The starting design was a nanobody set against a largely helical face of a HECT domain-containing protein from Clupeocephala.

Target sequence: MLVASRNDIRGLFDVKWSPQGSNKREQEEDTIFLWEWWLMSIENNELDVTFEELLVFVAGADSVPPLGFSHNCEIQFYDQDPGSNRIPYSSTCALILYLPRSITEEAMFKDLMQMAIKGSVGFGKV

Starting nanobody: DVQLVESGGGLVQPGGSLRLSCAASESIFRNSTAAWYRQGPGEQRELVAVINSSGRTKYADSVKGRFTISRDNAKNMVYLLMSNLRPEDTAVYYCNRYYNDPWGQGTQVTVSS

Here is the predicted structure of the unmutated complex.
Amino acid sequence: MLVASRNDIRGLFDVKWSPQGSNKREQEEDTIFLWEWWLMSIENNELDVTFEELLVFVAGADSVPPLGFSHNCEIQFYDQDPGSNRIPYSSTCALILYLPRSITEEAMFKDLMQMAIKGSVGFGKV
Amino acid sequence: DVQLVESGGGLVQPGGSLRLSCAASESIFRNSTAAWYRQGPGEQRELVAVINSSGRTKYADSVKGRFTISRDNAKNMVYLLMSNLRPEDTAVYYCNRYYNDPWGQGTQVTVSS
């Protein structure tokens, strides 16, 4: 299946939420808002990142297999330590993308995702 | 399960205003993020505006300064006030709590002279 749109990507992911009403849940919802805008920017060709590159980063594949992946990809979250700027990462074996809870600015989210996708050894070999 | 019902759409001329409403079957908005999405003819659904549980808002660039999302927790309602409407705002509008709820039927907004 060719991944050509933001909605195609959204359909590949589930989100592992913290409990409703918790501070962690509020932070996760802020991150997912930035994720949605980031996907829109890719779809509008406003970034030097493609949906294919995202899929390689998360799943190790440049396209969705004809029968789909064995399970949906999952977004999970991590806490940033004070003073740390740990970048997003993935487990391609488990199909998990890890996003930080501490990010609230669109520009920072864009920079971190680009660093993760483009700067990853073994994924960004260009 | 919670049901979300959109209303307030209609036919309006360019430059006009509408207020959309989102009603929930249960008291869910007090501690949740709520969002408005829209889907134009032949287009994919896009995020328009969001309000989180603390009242912080964000908007798509295409609607900043023209649309205002708000919430009334006592009435369990979320609103989208749309001003200075343009033909490109024509779409079915949906409310949702991010990846939490099934999509409702939406409310049609048509901006045409």

Residues are numbered sequentially along each chain, not by an antibody scheme. The binder's L47, V50, K58 and Y98 gathered around target F33, while its Y99 lay against target R10, V15, I32 and E36. CDR1 reached target Q20 and E29, and CDR2 met the acidic E26 and D30. All structures and outcomes here come from evaluating computer-modelled interfaces, not from measurement.

## Design 1: S54R

Binder S54, in CDR2, hydrogen-bonded to target E26. With arginine there, predicted binding was essentially unchanged. R54 formed a salt bridge with E26, perhaps just trading one polar contact for another of similar worth.

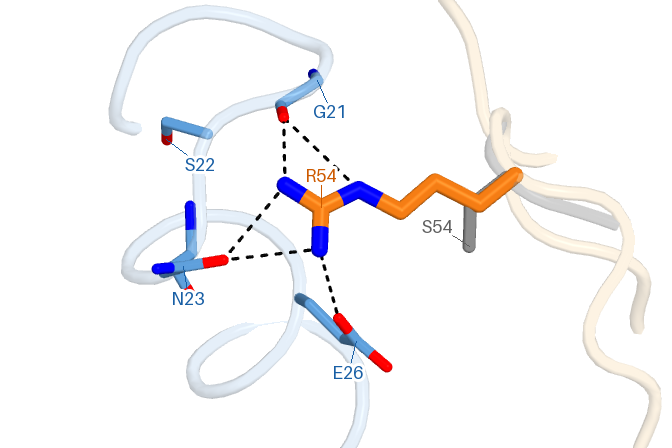
S54R near target E26, with the old binder laid onto the new pose, the old side chain gray, the new one orange and target residues blue. The close-ups each come from a single predicted structure, whose polar contacts are dashed; the text goes by what most predictions agree on, which may be fewer bonds.

## Design 2: Y98R

This substitution replaced a CDR3 tyrosine resting on target F33. The modelled interaction stayed about level. R98 paired with target E36, but contacts with target R6, W37 and E26 disappeared, possibly cancelling the benefit. The start remained the working design.

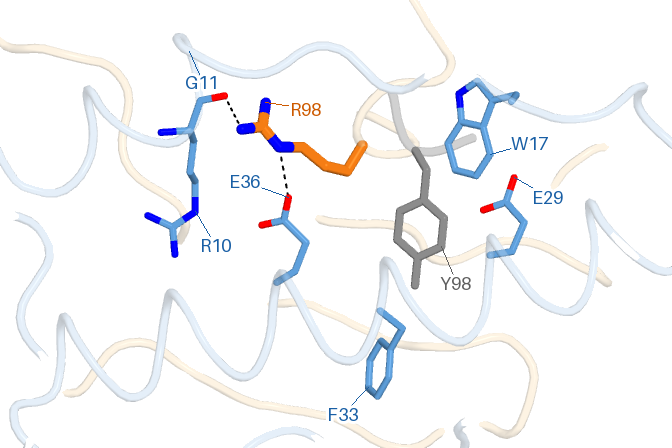
Y98R with target R10, F33 and E36.

## Design 3: N52R, Y59I, Y99F

Binder N52 grazed target E26 and D30, Y59 grazed F33, and Y99 combined broad packing with a hydrogen bond to E36. The trio was predicted to bind more weakly. No reliable pose emerged, so the missing Y99 hydroxyl is only one possible cause.

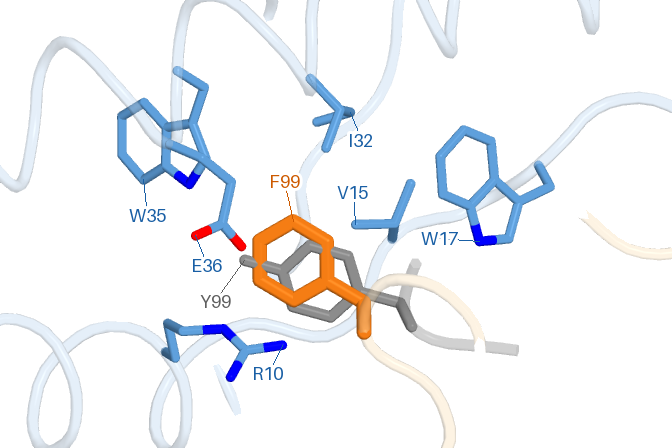
Y99F among target R10, V15, I32 and E36.

## Design 4: R30S, N31G, T33N

In CDR1, R30 had no steady partner, N31 skirted target Q20 and G21, and T33 hydrogen-bonded to and leaned on target E29. The modelled interaction got stronger, and this became the working design.

The pose shifted. N33 bonded to the backbone of target E29 and, along with binder N52, settled against target F33. S30 and G31 made only glancing contact. Glycine may have let the loop refit, but no substitution was tested alone.

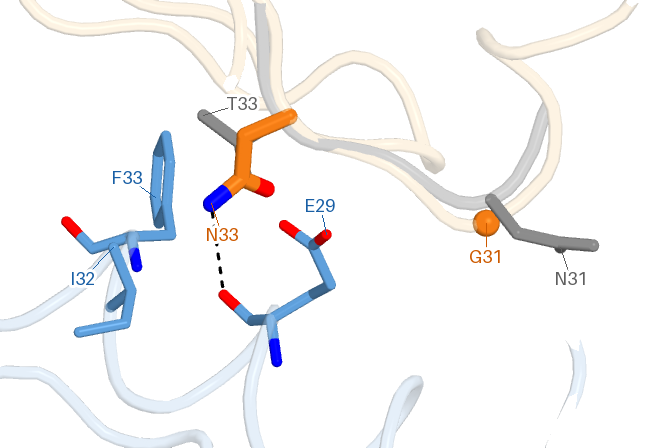
T33N and N31G by target E29, I32 and F33, with the old binder laid onto the new pose.

## Design 5: N33S, R56L, K58R

Binder N33 held target E29 and F33; R56 engaged F33, T104 and E106; and K58 lay across W37 and M40. A large predicted loss followed. S33 hardly reached F33 and L56 had no stable contact, although R58 kept W37 and paired with E106. Loosening the cover over F33 probably contributed.

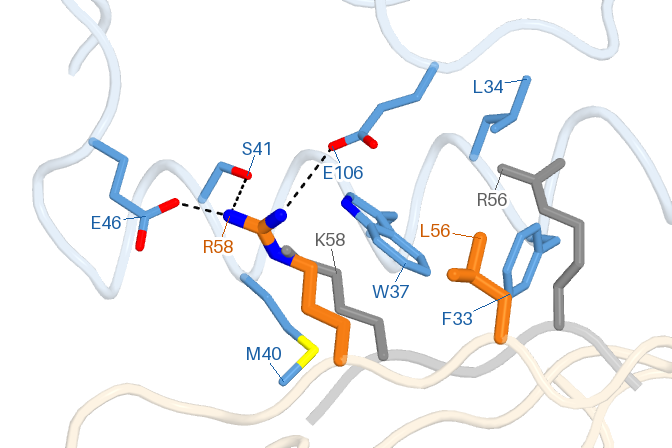
K58R and R56L near target F33, W37, M40 and E106.

## Design 6: S32Q, V50W, K58R

Binder S32 brushed target Q20 and E29, V50 sat on F33, and K58 on W37 and M40. Together the substitutions were computed to be unfavorable. Q32 bonded to Q20, W50 covered E29 and F33, and R58 reached F33 and T104. However, the pose moved and binder N33 and N52 lost target F33, perhaps displaced by the bulky tryptophan.

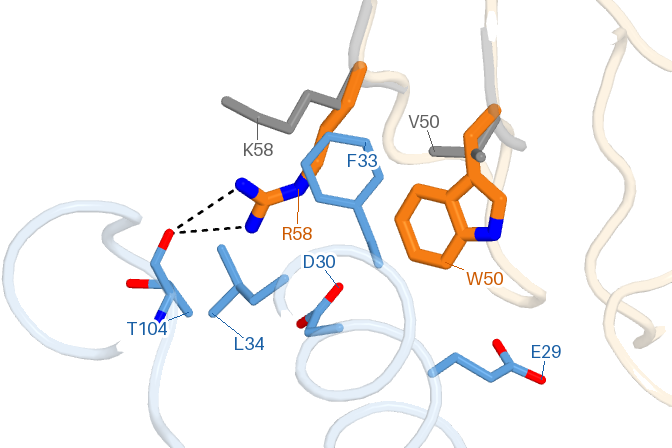
K58R and V50W around target E29, F33 and T104, with the old binder laid onto the new pose.

## Design 7: N33K, R97Q, Y99W

Binder N33 met target E29 and F33, R97 lay at the edge of Q20, and Y99 hydrogen-bonded to W35 and E36 amid close packing. This design was predicted to bind much more weakly. Its placement was too uncertain to explain why, though two well-connected residues had been replaced.

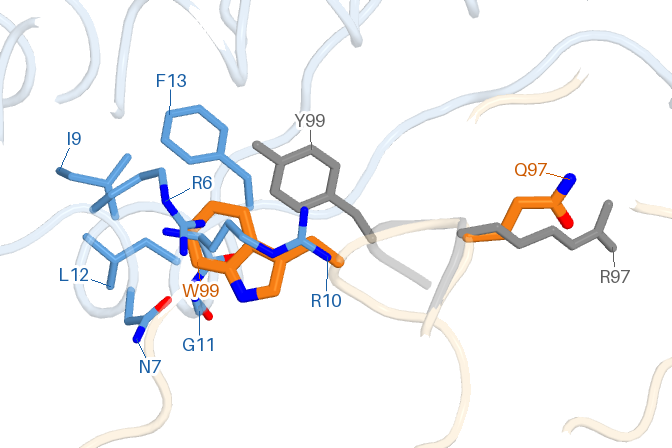
Y99W and R97Q near target R6, R10 and F13, with the variant laid onto the earlier design's pose.

## Design 8: K58G

Here the CDR2 lysine lying on target W37 and M40 lost its side chain. The substitution was expected to hurt. G58 scarcely touched W37, suggesting that lysine's hydrocarbon stem had usefully covered this nonpolar patch.

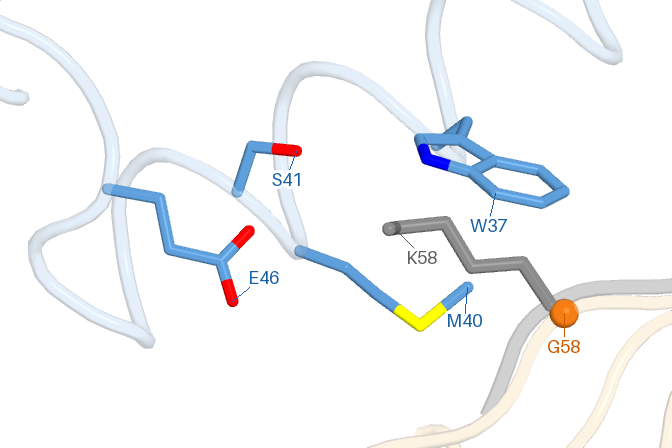
K58G beside target W37 and M40.

## Design 9: S30D, S32V, T57D

All three original residues made light contact: S30 with target Q20, S32 with Q20 and E29, and T57 with F33 and W37. Predicted binding hardly moved, and the working design stood. V32 packed against Q20 and E29, and the binder's I28 backbone bonded to Q20. The aspartates remained peripheral, and their charge may have offset any gain near this acidic surface.

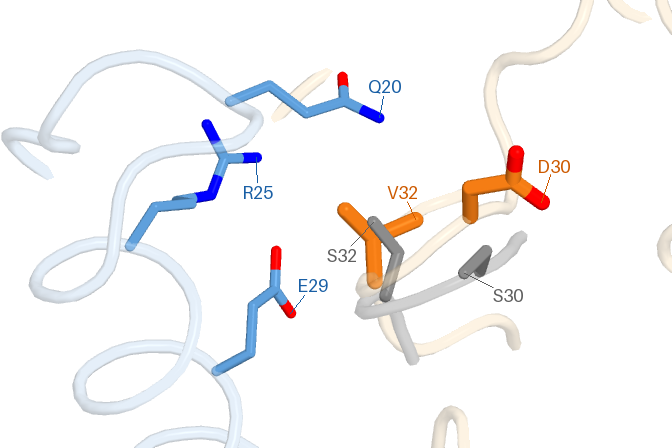
S32V and S30D by target Q20, R25 and E29.

## Design 10: I28F, S32V, S54R

Binder I28 skimmed target Q20, S32 skimmed Q20 and E29, and S54 no longer had a steady partner. The combination was predicted to bind more tightly and became the working design.

The backbones of binder S27, F28 and S30 now bonded to Q20, V32 packed on Q20 and E29, and R54 bridged to E26 and D30. Better seating of CDR1 and charge pairing could both have helped. S32V and S54R had each appeared in neutral designs, so the credit stays with the set.

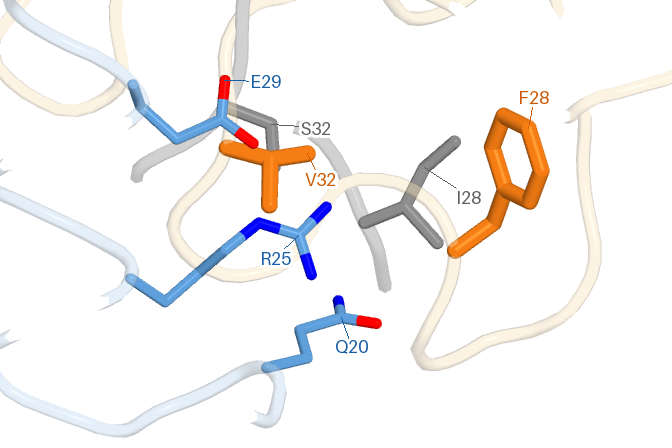
S32V and I28F by target Q20, R25 and E29.

## Design 11: S30R, N52Q, Y98K

Binder S30 bonded through its backbone to target Q20, N52 lay on F33, and Y98 on I32 and E36. The modelled interaction got much weaker. R30 kept the backbone bond and Q52 added a bond to D30, but K98 merely grazed R10. Binder N33 also lost F33, and Y99 its bond to E36. Lost packing is a plausible cause, though arginine at 98 had been tolerated in the starting design.

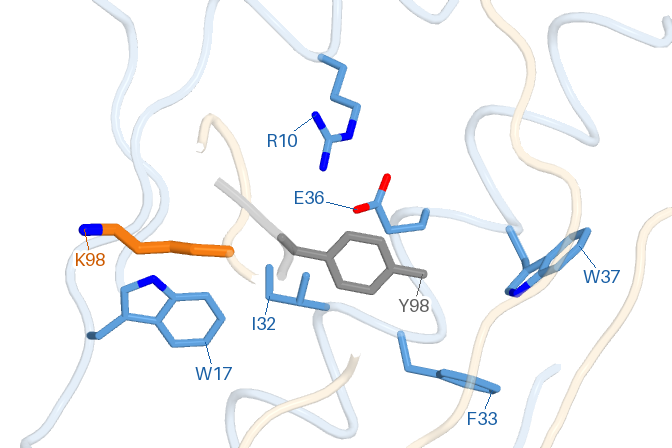
Y98K among target R10, I32 and E36.

## Design 12: F28T, N52F, R97N

Binder F28 made a backbone bond to target Q20, N52 rested on F33, and R97 bonded to Q20 close to the like-charged R25. These substitutions were computed to be strongly unfavorable. Without a dependable pose, contacts offer no explanation.

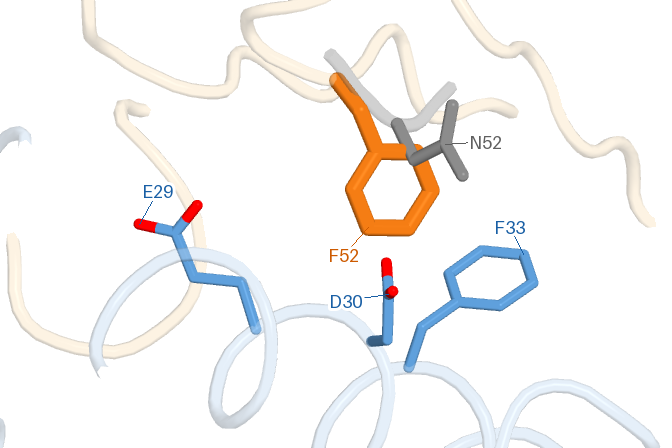
N52F next to target E29, D30 and F33.

## Design 13: N52Y, Y59W, Y99L

Binder N52 touched target F33, Y59 brushed W37, and Y99 nestled among R10, V15, I32, W35 and E36. The predicted loss was large, and the model could not settle on a pose. Leucine lacks tyrosine's ring and hydroxyl, but the two enlarged CDR2 residues could equally be responsible.

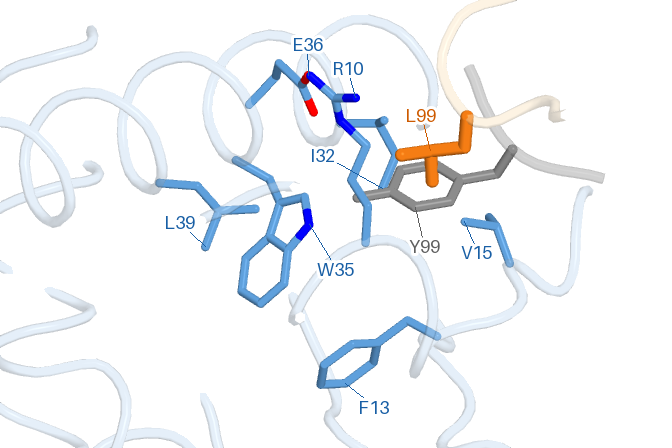
Y99L among target R10, V15, I32, W35 and E36.

## Design 14: F28G, S30D, Y99N

Binder F28 and S30 held target Q20 through their backbones, while Y99 filled its site beside W35 and E36. The changes were expected to hurt badly. D30 kept its bond to Q20, G28 lost its own, and N99 retained only faint contact with target W17. Emptying the tyrosine's site probably mattered, as may a floppier CDR1.

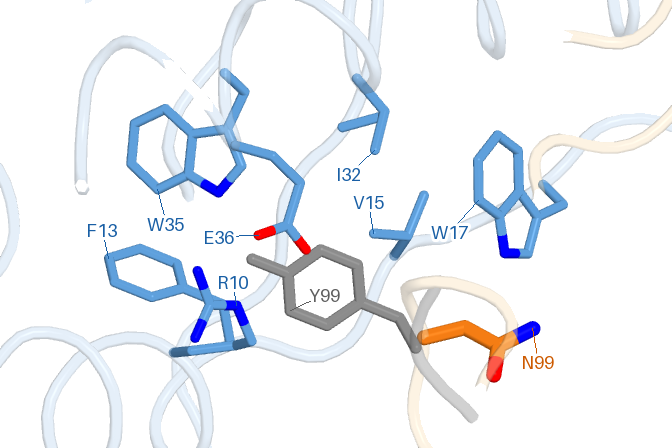
Y99N with target V15, W17, I32 and W35.

## Design 15: K58I

Binder K58 now lay on target F33 and W37 and formed a salt bridge with E106. Isoleucine produced a large predicted gain and was carried into the working design.

I58 packed against F33, E36, W37 and M40, and binder L47 and Y98 gained contact with target R10. A branched hydrocarbon likely covers this patch better than charged lysine, consistent with the loss on substituting glycine. That apparently outweighed giving up salt bridges from 58 to E106 and from 54 to E26.

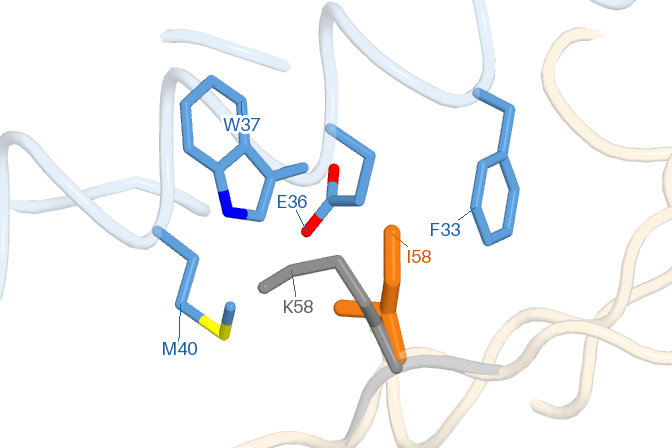
K58I against target F33, E36, W37 and M40, with the old binder laid onto the new pose.

## Design 16: Y98F

Binder Y98 hydrogen-bonded to target R10 and E36 and packed against both, as well as I32. Removing its hydroxyl was computed to be about neutral, and was not adopted. F98 kept the packing without the bonds, suggesting the hydroxyl added little.

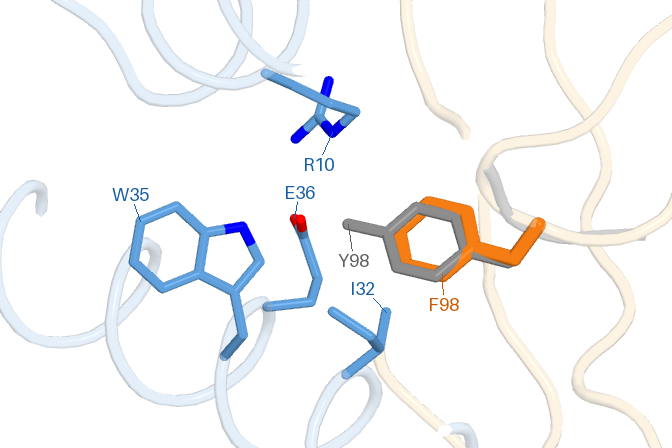
Y98F with target R10, I32 and E36.

## Design 17: N52H, R56N, Y59S

Binder N52 and R56 both lay on target F33, R56 also paired with E106, and Y59 just reached M40. Predicted binding stayed much the same, so the working design was kept. H52 and N56 preserved the F33 packing, H52 bonded to D30, and S59 stayed marginal. The E106 salt bridge was either dispensable or compensated for.

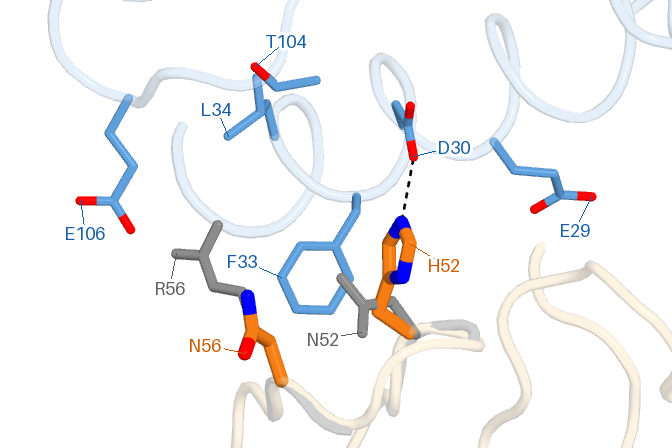
R56N and N52H around target D30, F33 and E106.

## The resulting nanobody

Design 15 was the best overall, with a confidently modelled interface and much tighter predicted binding than the start. It carried I28F, R30S, N31G, S32V, T33N, S54R and K58I.

Final sequence: DVQLVESGGGLVQPGGSLRLSCAASESFFSGVNAAWYRQGPGEQRELVAVINSRGRTIYADSVKGRFTISRDNAKNMVYLLMSNLRPEDTAVYYCNRYYNDPWGQGTQVTVSS

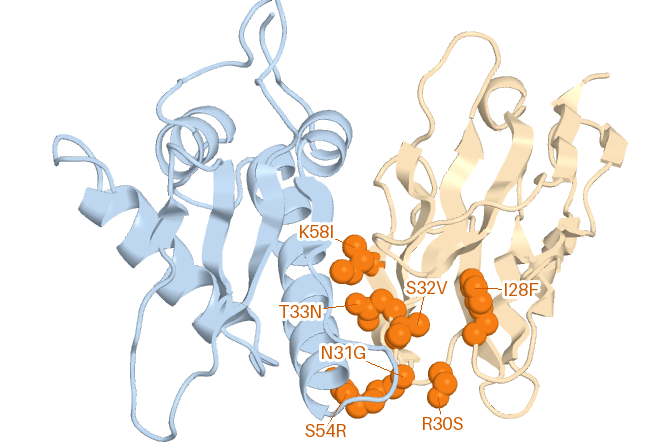
The final complex, with the target pale blue, the binder pale orange and side chains that differ from the start as orange spheres.

## What the target wants

The predictions favor nonpolar cover over target F33, W37 and M40. Isoleucine at binder 58 had the clearest support, with N33, V50, N52 and R56 completing the ring around F33. In CDR3, they favor tyrosine at 99 among target R10, V15, W17, I32 and W35. Every design replacing it fared worse, although each carried other substitutions. At 98, tyrosine and phenylalanine served about equally.

At the rim, the favored arrangement had CDR1 backbone bonds to target Q20, valine at 32 against Q20 and E29, and arginine at 54 facing D30, though these improved predicted binding only as a set. Added salt bridges alone brought no clear gain.

The predictions argue against stripping the side chain from 58 or loosening the packing on target F33. Less certainly, since these came only in combinations, they disfavor tryptophan at 50, arginine, phenylalanine or tyrosine at 52, and serine or lysine at 33.